Antibody variants against a PIN domain nuclease

The target is a PIN domain nuclease from Opitutae: MVLVDTSVWIDFLRQGNEKLKKLLEDGEVVTHPLVIGELHIGNISKRKQFIKLLDDLPAIRECSHTEVLYFIEERKLYGKGIGYFDAAILCSAIIFETPLWTLDKRLDSISEALTSRWR

The starting Fv, with its heavy chain (HC) and light chain (LC) each numbered sequentially: VH: EVQLVQSGAEVKKPGESLKISCKGSGYNFTGSYIGWVRQMPGKGLEWMGIIYPNNSFTRYSPSFQGQVTISADKSITTAYLQWSSLKASDTAMYYCARQDLSKYGYALDLWGQGTLVTVSS VL: DIVMTQTPLSSPVTLGQPASISCRSSQSLRRSANINFLSWLQQRPGQPPRLLIYEASKRFSGVPDRFSGSGAGTDFTLKISRVEAEDVGVYYCMQSLNGTYTFGGGTKVEIK

Predicted structure:
């Protein structure tokens, strides 16, 4: 199972992504409520079809605001150039042992250091 | 009406095969894991394994690896527990339970009513 | 394997009085963000188990507030503040760390 970040989904929507396509066909993709929220804000062609695709995927447990703040302090994630949503997504990935796939270089580097990186 | 409904009680002889079922309804079946739990007469609970019905990924407890087969048919929202050759020691109550990743972490939040399997000569 | 040790084995209780059940794990069930992978189940006579408490202290939907869970790491407690007739049954703690499950041996709660 792979937790797929917003950046990968945007790449898929814009130009396709063969690795994501295969993961979807194999039933290995997990979503996150904040990733879904970020995608909903976007201007999506074939919006109904894409939203249904997202709705049919399993979603990982979202950490509460308090849990995310605790996680940020515990793992010293402040001042590293990632946003709150990135930290919330990492929190879920680490606690529920679901490797994260992202195209954001900073988030990917942090995910690797916390042994949460997919690949 | 979110529920797991299991197949009825079974009376079998040693050496016979058996496949029992667990049908989920009222929720997104492919978005959750289904686990199987054994309860021997007068005993506690033992986890047997899980399946993710969307891709049929399975994981077995070491105690049950090679002893049973867990499978699913997502088109009819059903999971299965299967023996190729029953033993008298397989006499137990068998429960299926849902693991919903999105709300309760790894907790088993929904349980079937159980299937009593009796294996005797 | 994570071993779950549950005490007492039997808890006869006067109706309306409190009950307390202890569970100890052979290793810490705590992860980041102070999340503990410990659940409590109730099995009434002749019924399947049902979830009472998840993540050590969170009540499952529809569970009366007389049930409370506490503890962290290796030591956990389920309390029933005022035992009612419907609370008769066997209570199990369950660990779910690392995507595997082990159960405590059970505690039978009965009205004396």
């Amino acid at each position: 199972m792979v937790l797929v970040d917003t950046s990968v989904w945007i790449d898929f929507l814009r130009q396709g992504n063969e690795k994501l396509k295969k993961l979807l066909e194999d039933g290995e993709v997990v979503t996150h409520p904040l990733v879904i929220g970020e995608l909903h804000i976007g201007n999506i062609s074939k919006r109904k079809q894409f939203i249904k695709l997202l709705d049919d995927l399993p979603a990982i447990r979202e950490c509460s605001h308090t849990e995310v703040l605790y996680f940020i302090e515990e793992r010293k994630l402040y001042g590293k150039g990632i946003g709150y949503f990135d930290a919330a997504i990492l929190c879920s990935a680490i606690i529920f042992e679901t490797p994260l796939w992202t195209l954001d270089k900073r988030l990917d580097s942090i995910s690797e250091a916390l042994t949460s990186r997919w690949r | 009406e979110v529920q797991l409904v299991q197949s009825g009680a079974e009376v079998k002889k040693p050496g016979e095969s058996l496949k029992i079922s667990c049908k989920g309804s009222g929720y997104n079946f492919t978005g959750s894991y289904i686990g199987w739990v054994r309860q021997m007469p007068g005993k506690g609970l033992e986890w047997m394994g899980i399946i993710y019905p969307n891709n049929s990924f399975t994981r077995y407890s070491p105690s049950f690896q090679g002893q049973v087969t867990i499978s699913a048919d997502k088109s009819i929202t059903t999971a299965y527990l299967q023996w190729s050759s029953l033993k008298a020691s397989d006499t137990a109550m068998y429960y299926c339970a849902r693991q919903d990743l999105s709300k309760y972490g790894y907790a088993l939040d929904l349980w079937g009513q159980g299937t009593l399997v009796t294996v005797s000569s | 394997d994570i071993v779950m040790t549950q005490t007492p084995l039997s808890s006869p209780v006067t109706l309306g009085q409190p009950a307390s059940i202890s569970c100890r794990s052979s290793q810490s069930l705590r992860r980041s963000a102070n999340i503990n992978f410990l659940s409590w189940l109730q099995q009434r006579p002749g019924q399947p188990p049902r979830l009472l408490i998840y993540e050590a202290s969170k009540r499952f939907s529809g569970v009366p507030d007389r049930f409370s869970g506490s503890g962290a790491g290796t030591d956990f407690t389920l309390k029933i503040s005022r035992v009612e007739a419907e609370d008769v049954g066997v209570y199990y703690c369950m660990q779910s760390l690392n995507g595997t499950y082990t159960f405590g041996g059970g505690t039978k709660v009965e009205i004396k």

All structures and binding effects here are computed predictions, and none is an experimental measurement.

Q: With the starting design as the parent sequence, what does LC A33P do?

A: The variant is a much poorer predicted binder. LC A33 rests against target E67, and its backbone hydrogen-bonds to target E74. With proline, no reliable complex is predicted. Proline lacks an amide hydrogen and restricts the backbone, either of which could upset this arrangement.

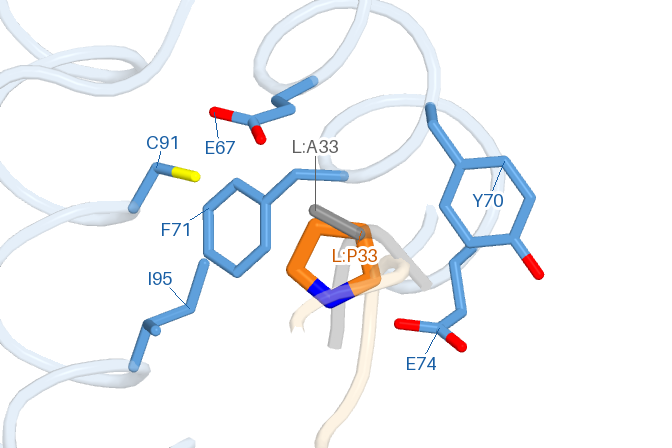
LC A33P, with the old side chain in gray, the new in orange, and target residues including E67 and E74 in blue. These views use one predicted model apiece and draw its polar contacts as dashes; the text follows the consensus of the predictions, so the two can differ.

Q: What happens when HC N54G is paired with LC A33G?

A: The variant is predicted to bind far more weakly. HC N54 only grazes target G27, whereas LC A33 engages target E67 and E74. The glycine version cannot be placed with confidence. Extra loop flexibility may be responsible, though neither substitution can be singled out.

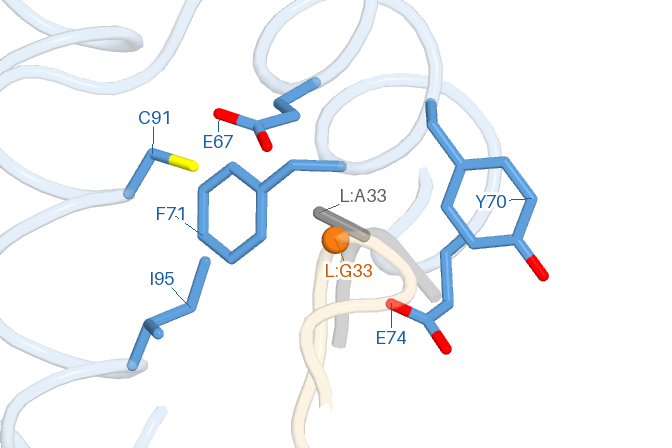
LC A33G beside target E67, Y70, F71 and E74.

Q: How does LC A33V fare?

A: It is a far poorer predicted binder, with no dependable pose. Valine keeps the backbone amide hydrogen, so its branched side chain may simply fit badly where alanine's methyl group meets target E67.

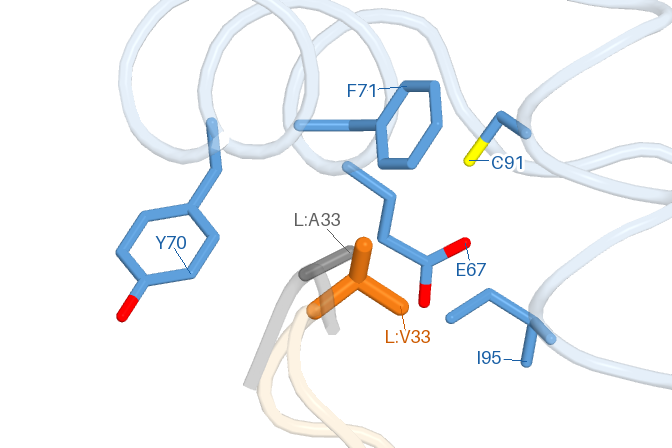
LC A33V near target E67, Y70, F71 and I95.

Q: What follows from HC G31H?

A: The variant is predicted to bind more tightly, and becomes the parent sequence. Glycine scarcely reaches target P58. Histidine lies against target D56, L57 and P58 and hydrogen-bonds to the backbone of target D55, D56 and L57. A flat, polar ring seems to suit this junction of helix and loop.

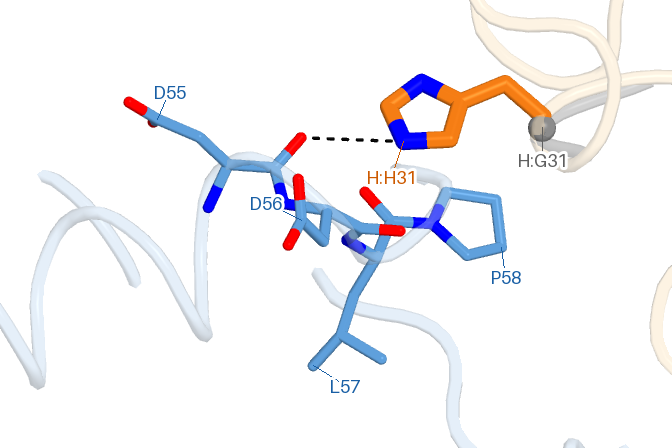
HC G31H with target D55, D56, L57 and P58.

Q: What about HC N28K together with HC L101F?

A: Predicted binding is about the same, so neither is kept. HC N28 brushes target D55 and D56, while lysine hydrogen-bonds to the D55 backbone. HC F101 preserves leucine's backbone hydrogen bond with target R61 but gives up its packing on target P58. A gain and a loss may be cancelling.

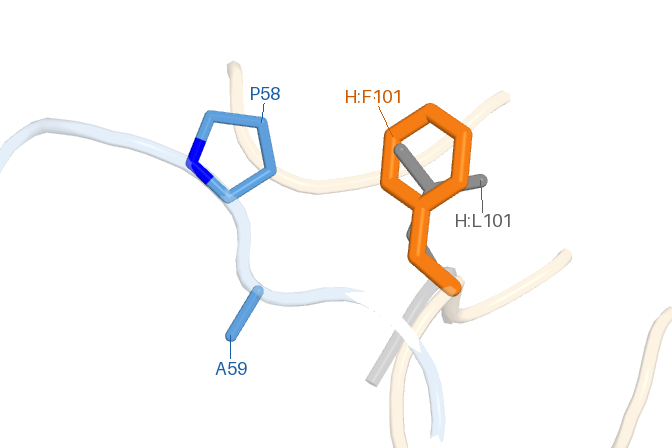
HC L101F next to target P58 and A59.

Q: What is the effect of HC Y33E with LC F37M?

A: The pair makes a much poorer predicted binder. In the parent sequence, HC Y33 lightly touches target M1, and LC F37 covers target I95 and F96. The variant's placement is uncertain. Removing a ring from that hydrophobic patch could be costly, as could the new charge.

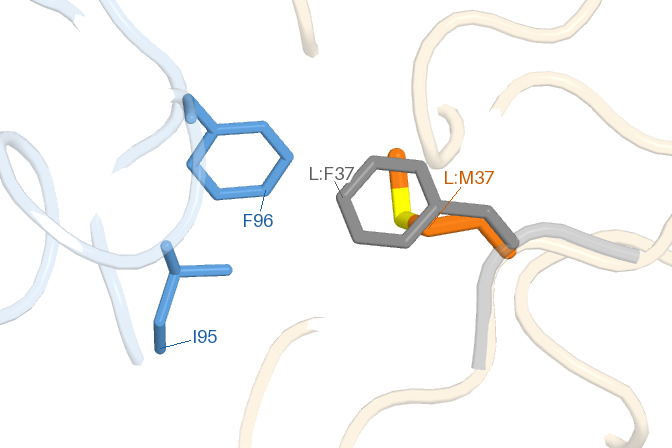
LC F37M, overlaid on the parent pose, with target I95 and F96.

Q: How do LC S32G and LC I35V perform together?

A: Predicted binding is essentially unchanged, and the parent sequence stays. Glycine loses serine's hydrogen bonds to target E74 and R75 and its packing on target F71, and only skims E74 and I95. Valine retains target I95 but loses E67. Elsewhere, LC A33 picks up target I95, perhaps compensating, and HC H31 stops packing against target D56.

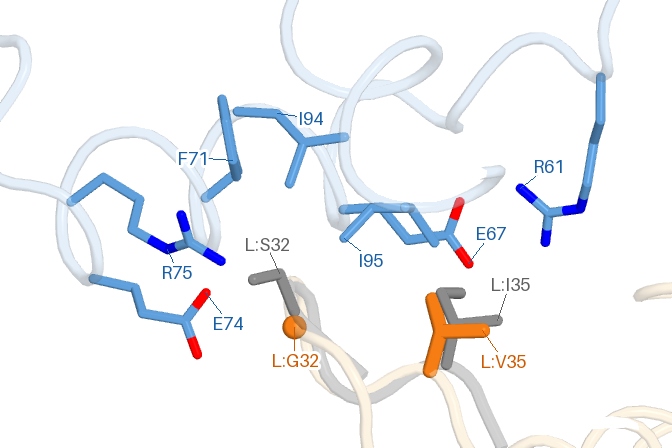
LC S32G and LC I35V among target E67, F71, E74, R75 and I95.

Q: What does LC F37R do?

A: This variant is predicted to bind much more weakly, and no trustworthy complex emerges. Phenylalanine sits against target I95 and F96, a nonpolar surface that probably offers little to repay burying arginine's charge.

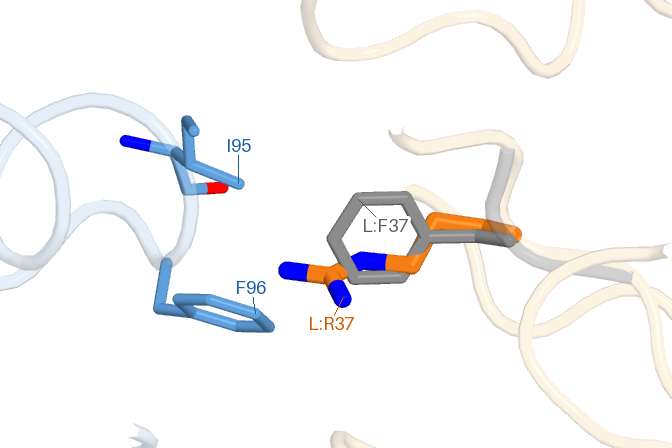
LC F37R, overlaid on the parent pose, beside target I95 and F96.

Q: And LC A33F?

A: It is a far poorer predicted binder. The complex is too uncertain to say what replaces alanine's contacts with target E67 and E74. A large hydrophobic ring may be hard to accommodate so close to the helix.

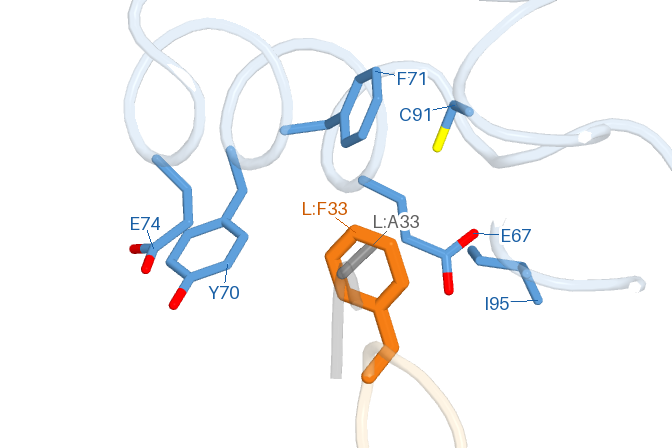
LC A33F with target E67, Y70, F71 and E74.

Q: What happens with HC N28K alone?

A: The variant is predicted to bind far more tightly, so HC N28K joins HC G31H in the parent sequence. Asparagine's glancing contact with target D55 and D56 becomes a hydrogen bond to the D55 backbone. Lysine's reach and positive charge plausibly suit this acidic spot.

Farther away, HC Y33 and HC L101 gain packing against target M1, and HC N55 hydrogen-bonds to target E28, although HC H31 loses its packing on target D56. Comparison with the earlier pair suggests that HC L101F cancels the lysine's benefit.

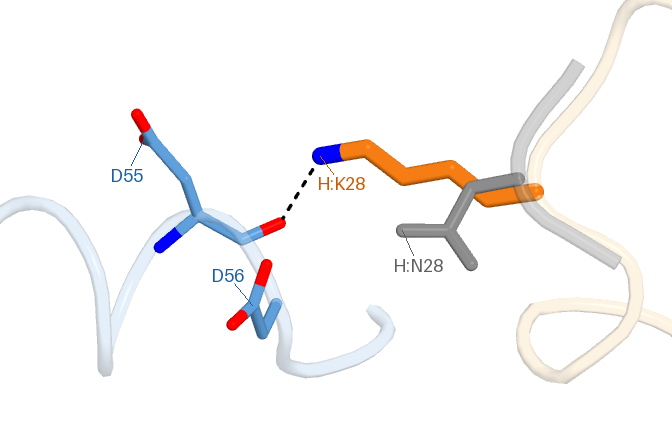
HC N28K beside target D55 and D56.

Q: How does LC F37W compare?

A: It is a much poorer predicted binder, with no well-defined pose. Tryptophan is aromatic too, so phenylalanine's fit against target I95 and F96 seems to depend on size and shape as well as chemistry.

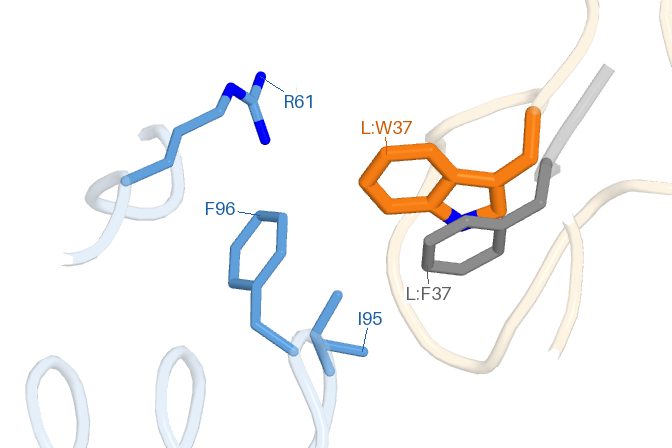
LC F37W near target R61, I95 and F96.

Q: What comes of HC N54H?

A: The variant is predicted to bind more weakly. Either residue lies against target G27. However, HC Y33 and HC L101 lose target M1, and HC N55 loses its hydrogen bond to target E28, while LC E55 gains packing on target R61. The bulkier ring may nudge its neighbours out of position.

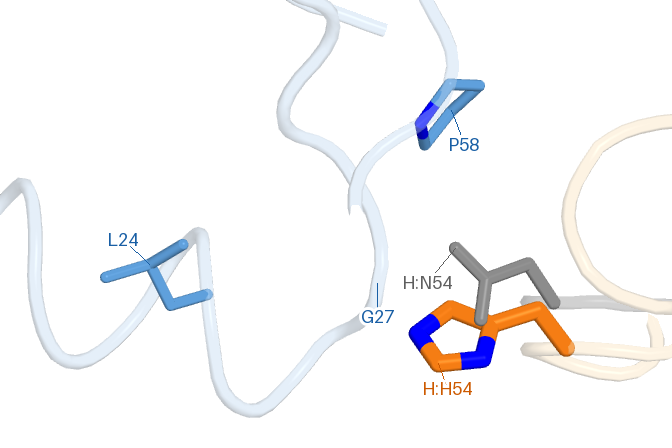
HC N54H with target L24, G27 and P58.

Q: What if HC Y52I is combined with HC Y106F?

A: The result is a poorer predicted binder. HC I52 still meets target M1. HC F106 still meets target F96 but, lacking a hydroxyl, loses the hydrogen bond to its backbone. HC Y33 and HC L101 also lose target M1, and HC S102 loses target A59. Either substitution could carry the cost.

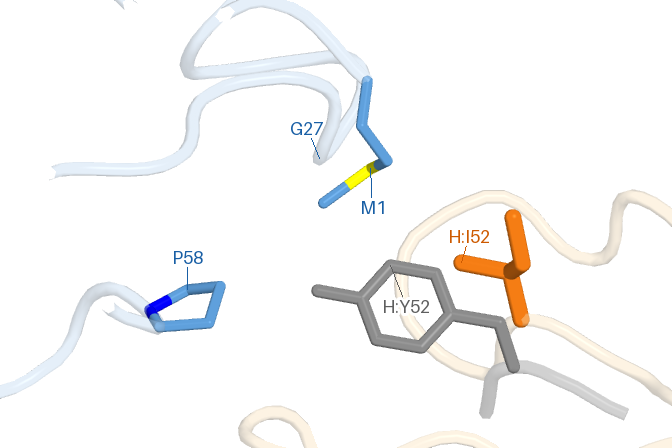
HC Y52I among target M1, G27 and P58.

Q: Where does LC R31Y lead?

A: It gives a far poorer predicted binder that cannot be positioned reliably. Arginine lies along target I95 and E97, hydrogen-bonds to the I95 backbone and forms a salt bridge with E97. Tyrosine cannot supply that charge pairing, a likely reason for the drop.

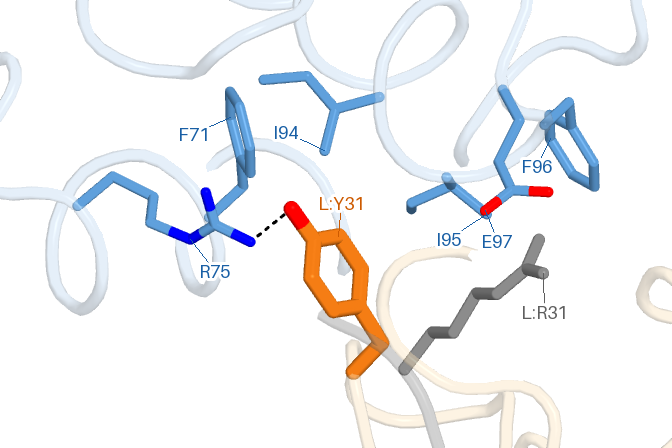
LC R31Y beside target I95, F96 and E97.

Q: What is the effect of HC H31W?

A: The variant is predicted to bind more weakly. Like histidine, tryptophan hydrogen-bonds to the target D56 backbone and rests on target L57 and P58. Only the packing of HC S102 against target A59 disappears, so the contacts do not clearly explain the result.

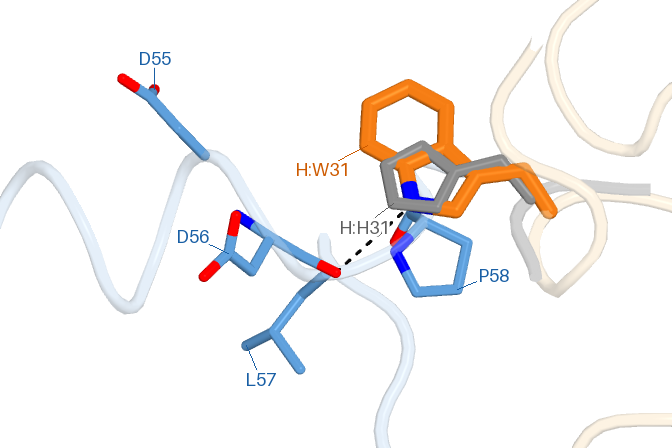
HC H31W with target D55, D56, L57 and P58.

Q: How does LC A33H fare?

A: It is a poorer predicted binder, though by less than the other variants at this position. Histidine leans on target Y70 in place of alanine's contacts with target E67 and E74. LC S32 loses its packing on target F71 and its hydrogen bond to E74, and HC S102 loses target A59. The loop apparently shifts to accommodate the ring.

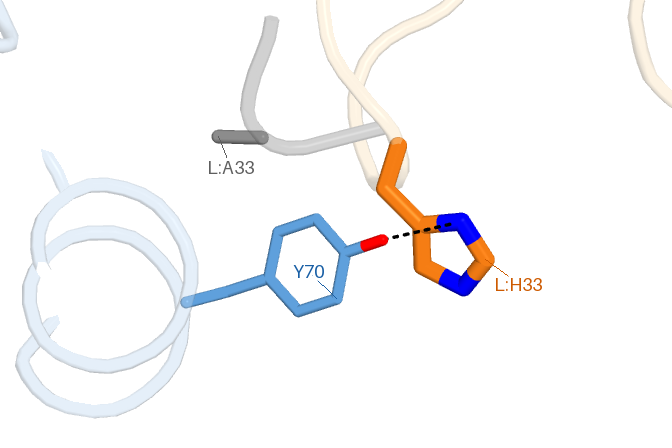
LC A33H and target Y70, with the parent overlaid on the variant's pose.

Q: What do HC F57K and LC S32D do together?

A: They make a better predicted binder, and both are kept. HC F57 has no consistent partner, whereas lysine forms a salt bridge with target E28. LC D32 keeps serine's packing on target F71 and I95, and trades hydrogen bonds to target E74 and R75 for a salt bridge with R75, despite sitting near the like-charged E74. Charge pairing probably helps, but the separate contributions are unknown.

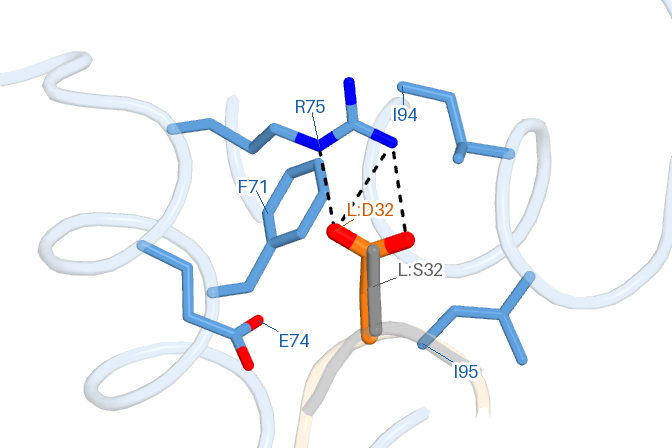
LC S32D among target F71, E74, R75 and I95.

The best design overall carries HC N28K, HC G31H, HC F57K and LC S32D, and is predicted to bind far more tightly than the start, with a confidently modelled interface: VH: EVQLVQSGAEVKKPGESLKISCKGSGYKFTHSYIGWVRQMPGKGLEWMGIIYPNNSKTRYSPSFQGQVTISADKSITTAYLQWSSLKASDTAMYYCARQDLSKYGYALDLWGQGTLVTVSS VL: DIVMTQTPLSSPVTLGQPASISCRSSQSLRRDANINFLSWLQQRPGQPPRLLIYEASKRFSGVPDRFSGSGAGTDFTLKISRVEAEDVGVYYCMQSLNGTYTFGGGTKVEIK

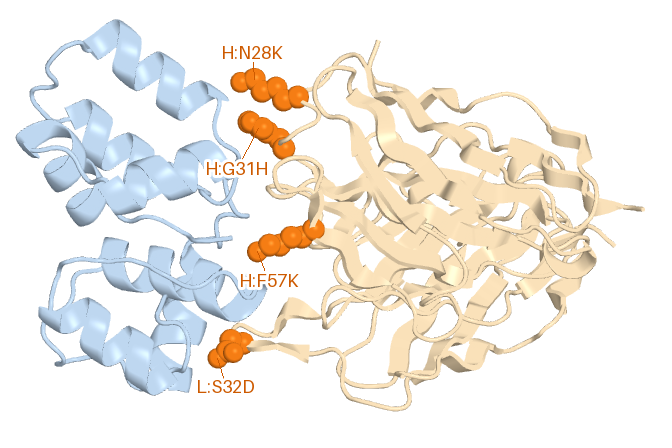
The final complex, with the target in pale blue, the binder in pale orange and the substituted side chains as orange spheres.

Against this target, the predictions favor a closely fitted light chain: LC R31 pairing with target E97, LC F37 covering target I95 and F96, and a compact LC A33 beside target E67 and E74. In the heavy chain, they favor the long, positive HC K28 and the modest polar ring of HC H31 along target D55 to P58. HC L101 and HC Y106 add hydrogen bonds to the target backbone at R61 and F96. HC K57 and LC D32, tested only together, complement the charges of target E28 and R75.

The predictions argue against replacing LC A33, putting arginine or tryptophan at LC 37, trading LC R31 for tyrosine, or adding bulk at HC H31, HC N54 and probably HC L101. They favor leaving those fits intact and adding polar or oppositely charged side chains where the binder has little contact with the target.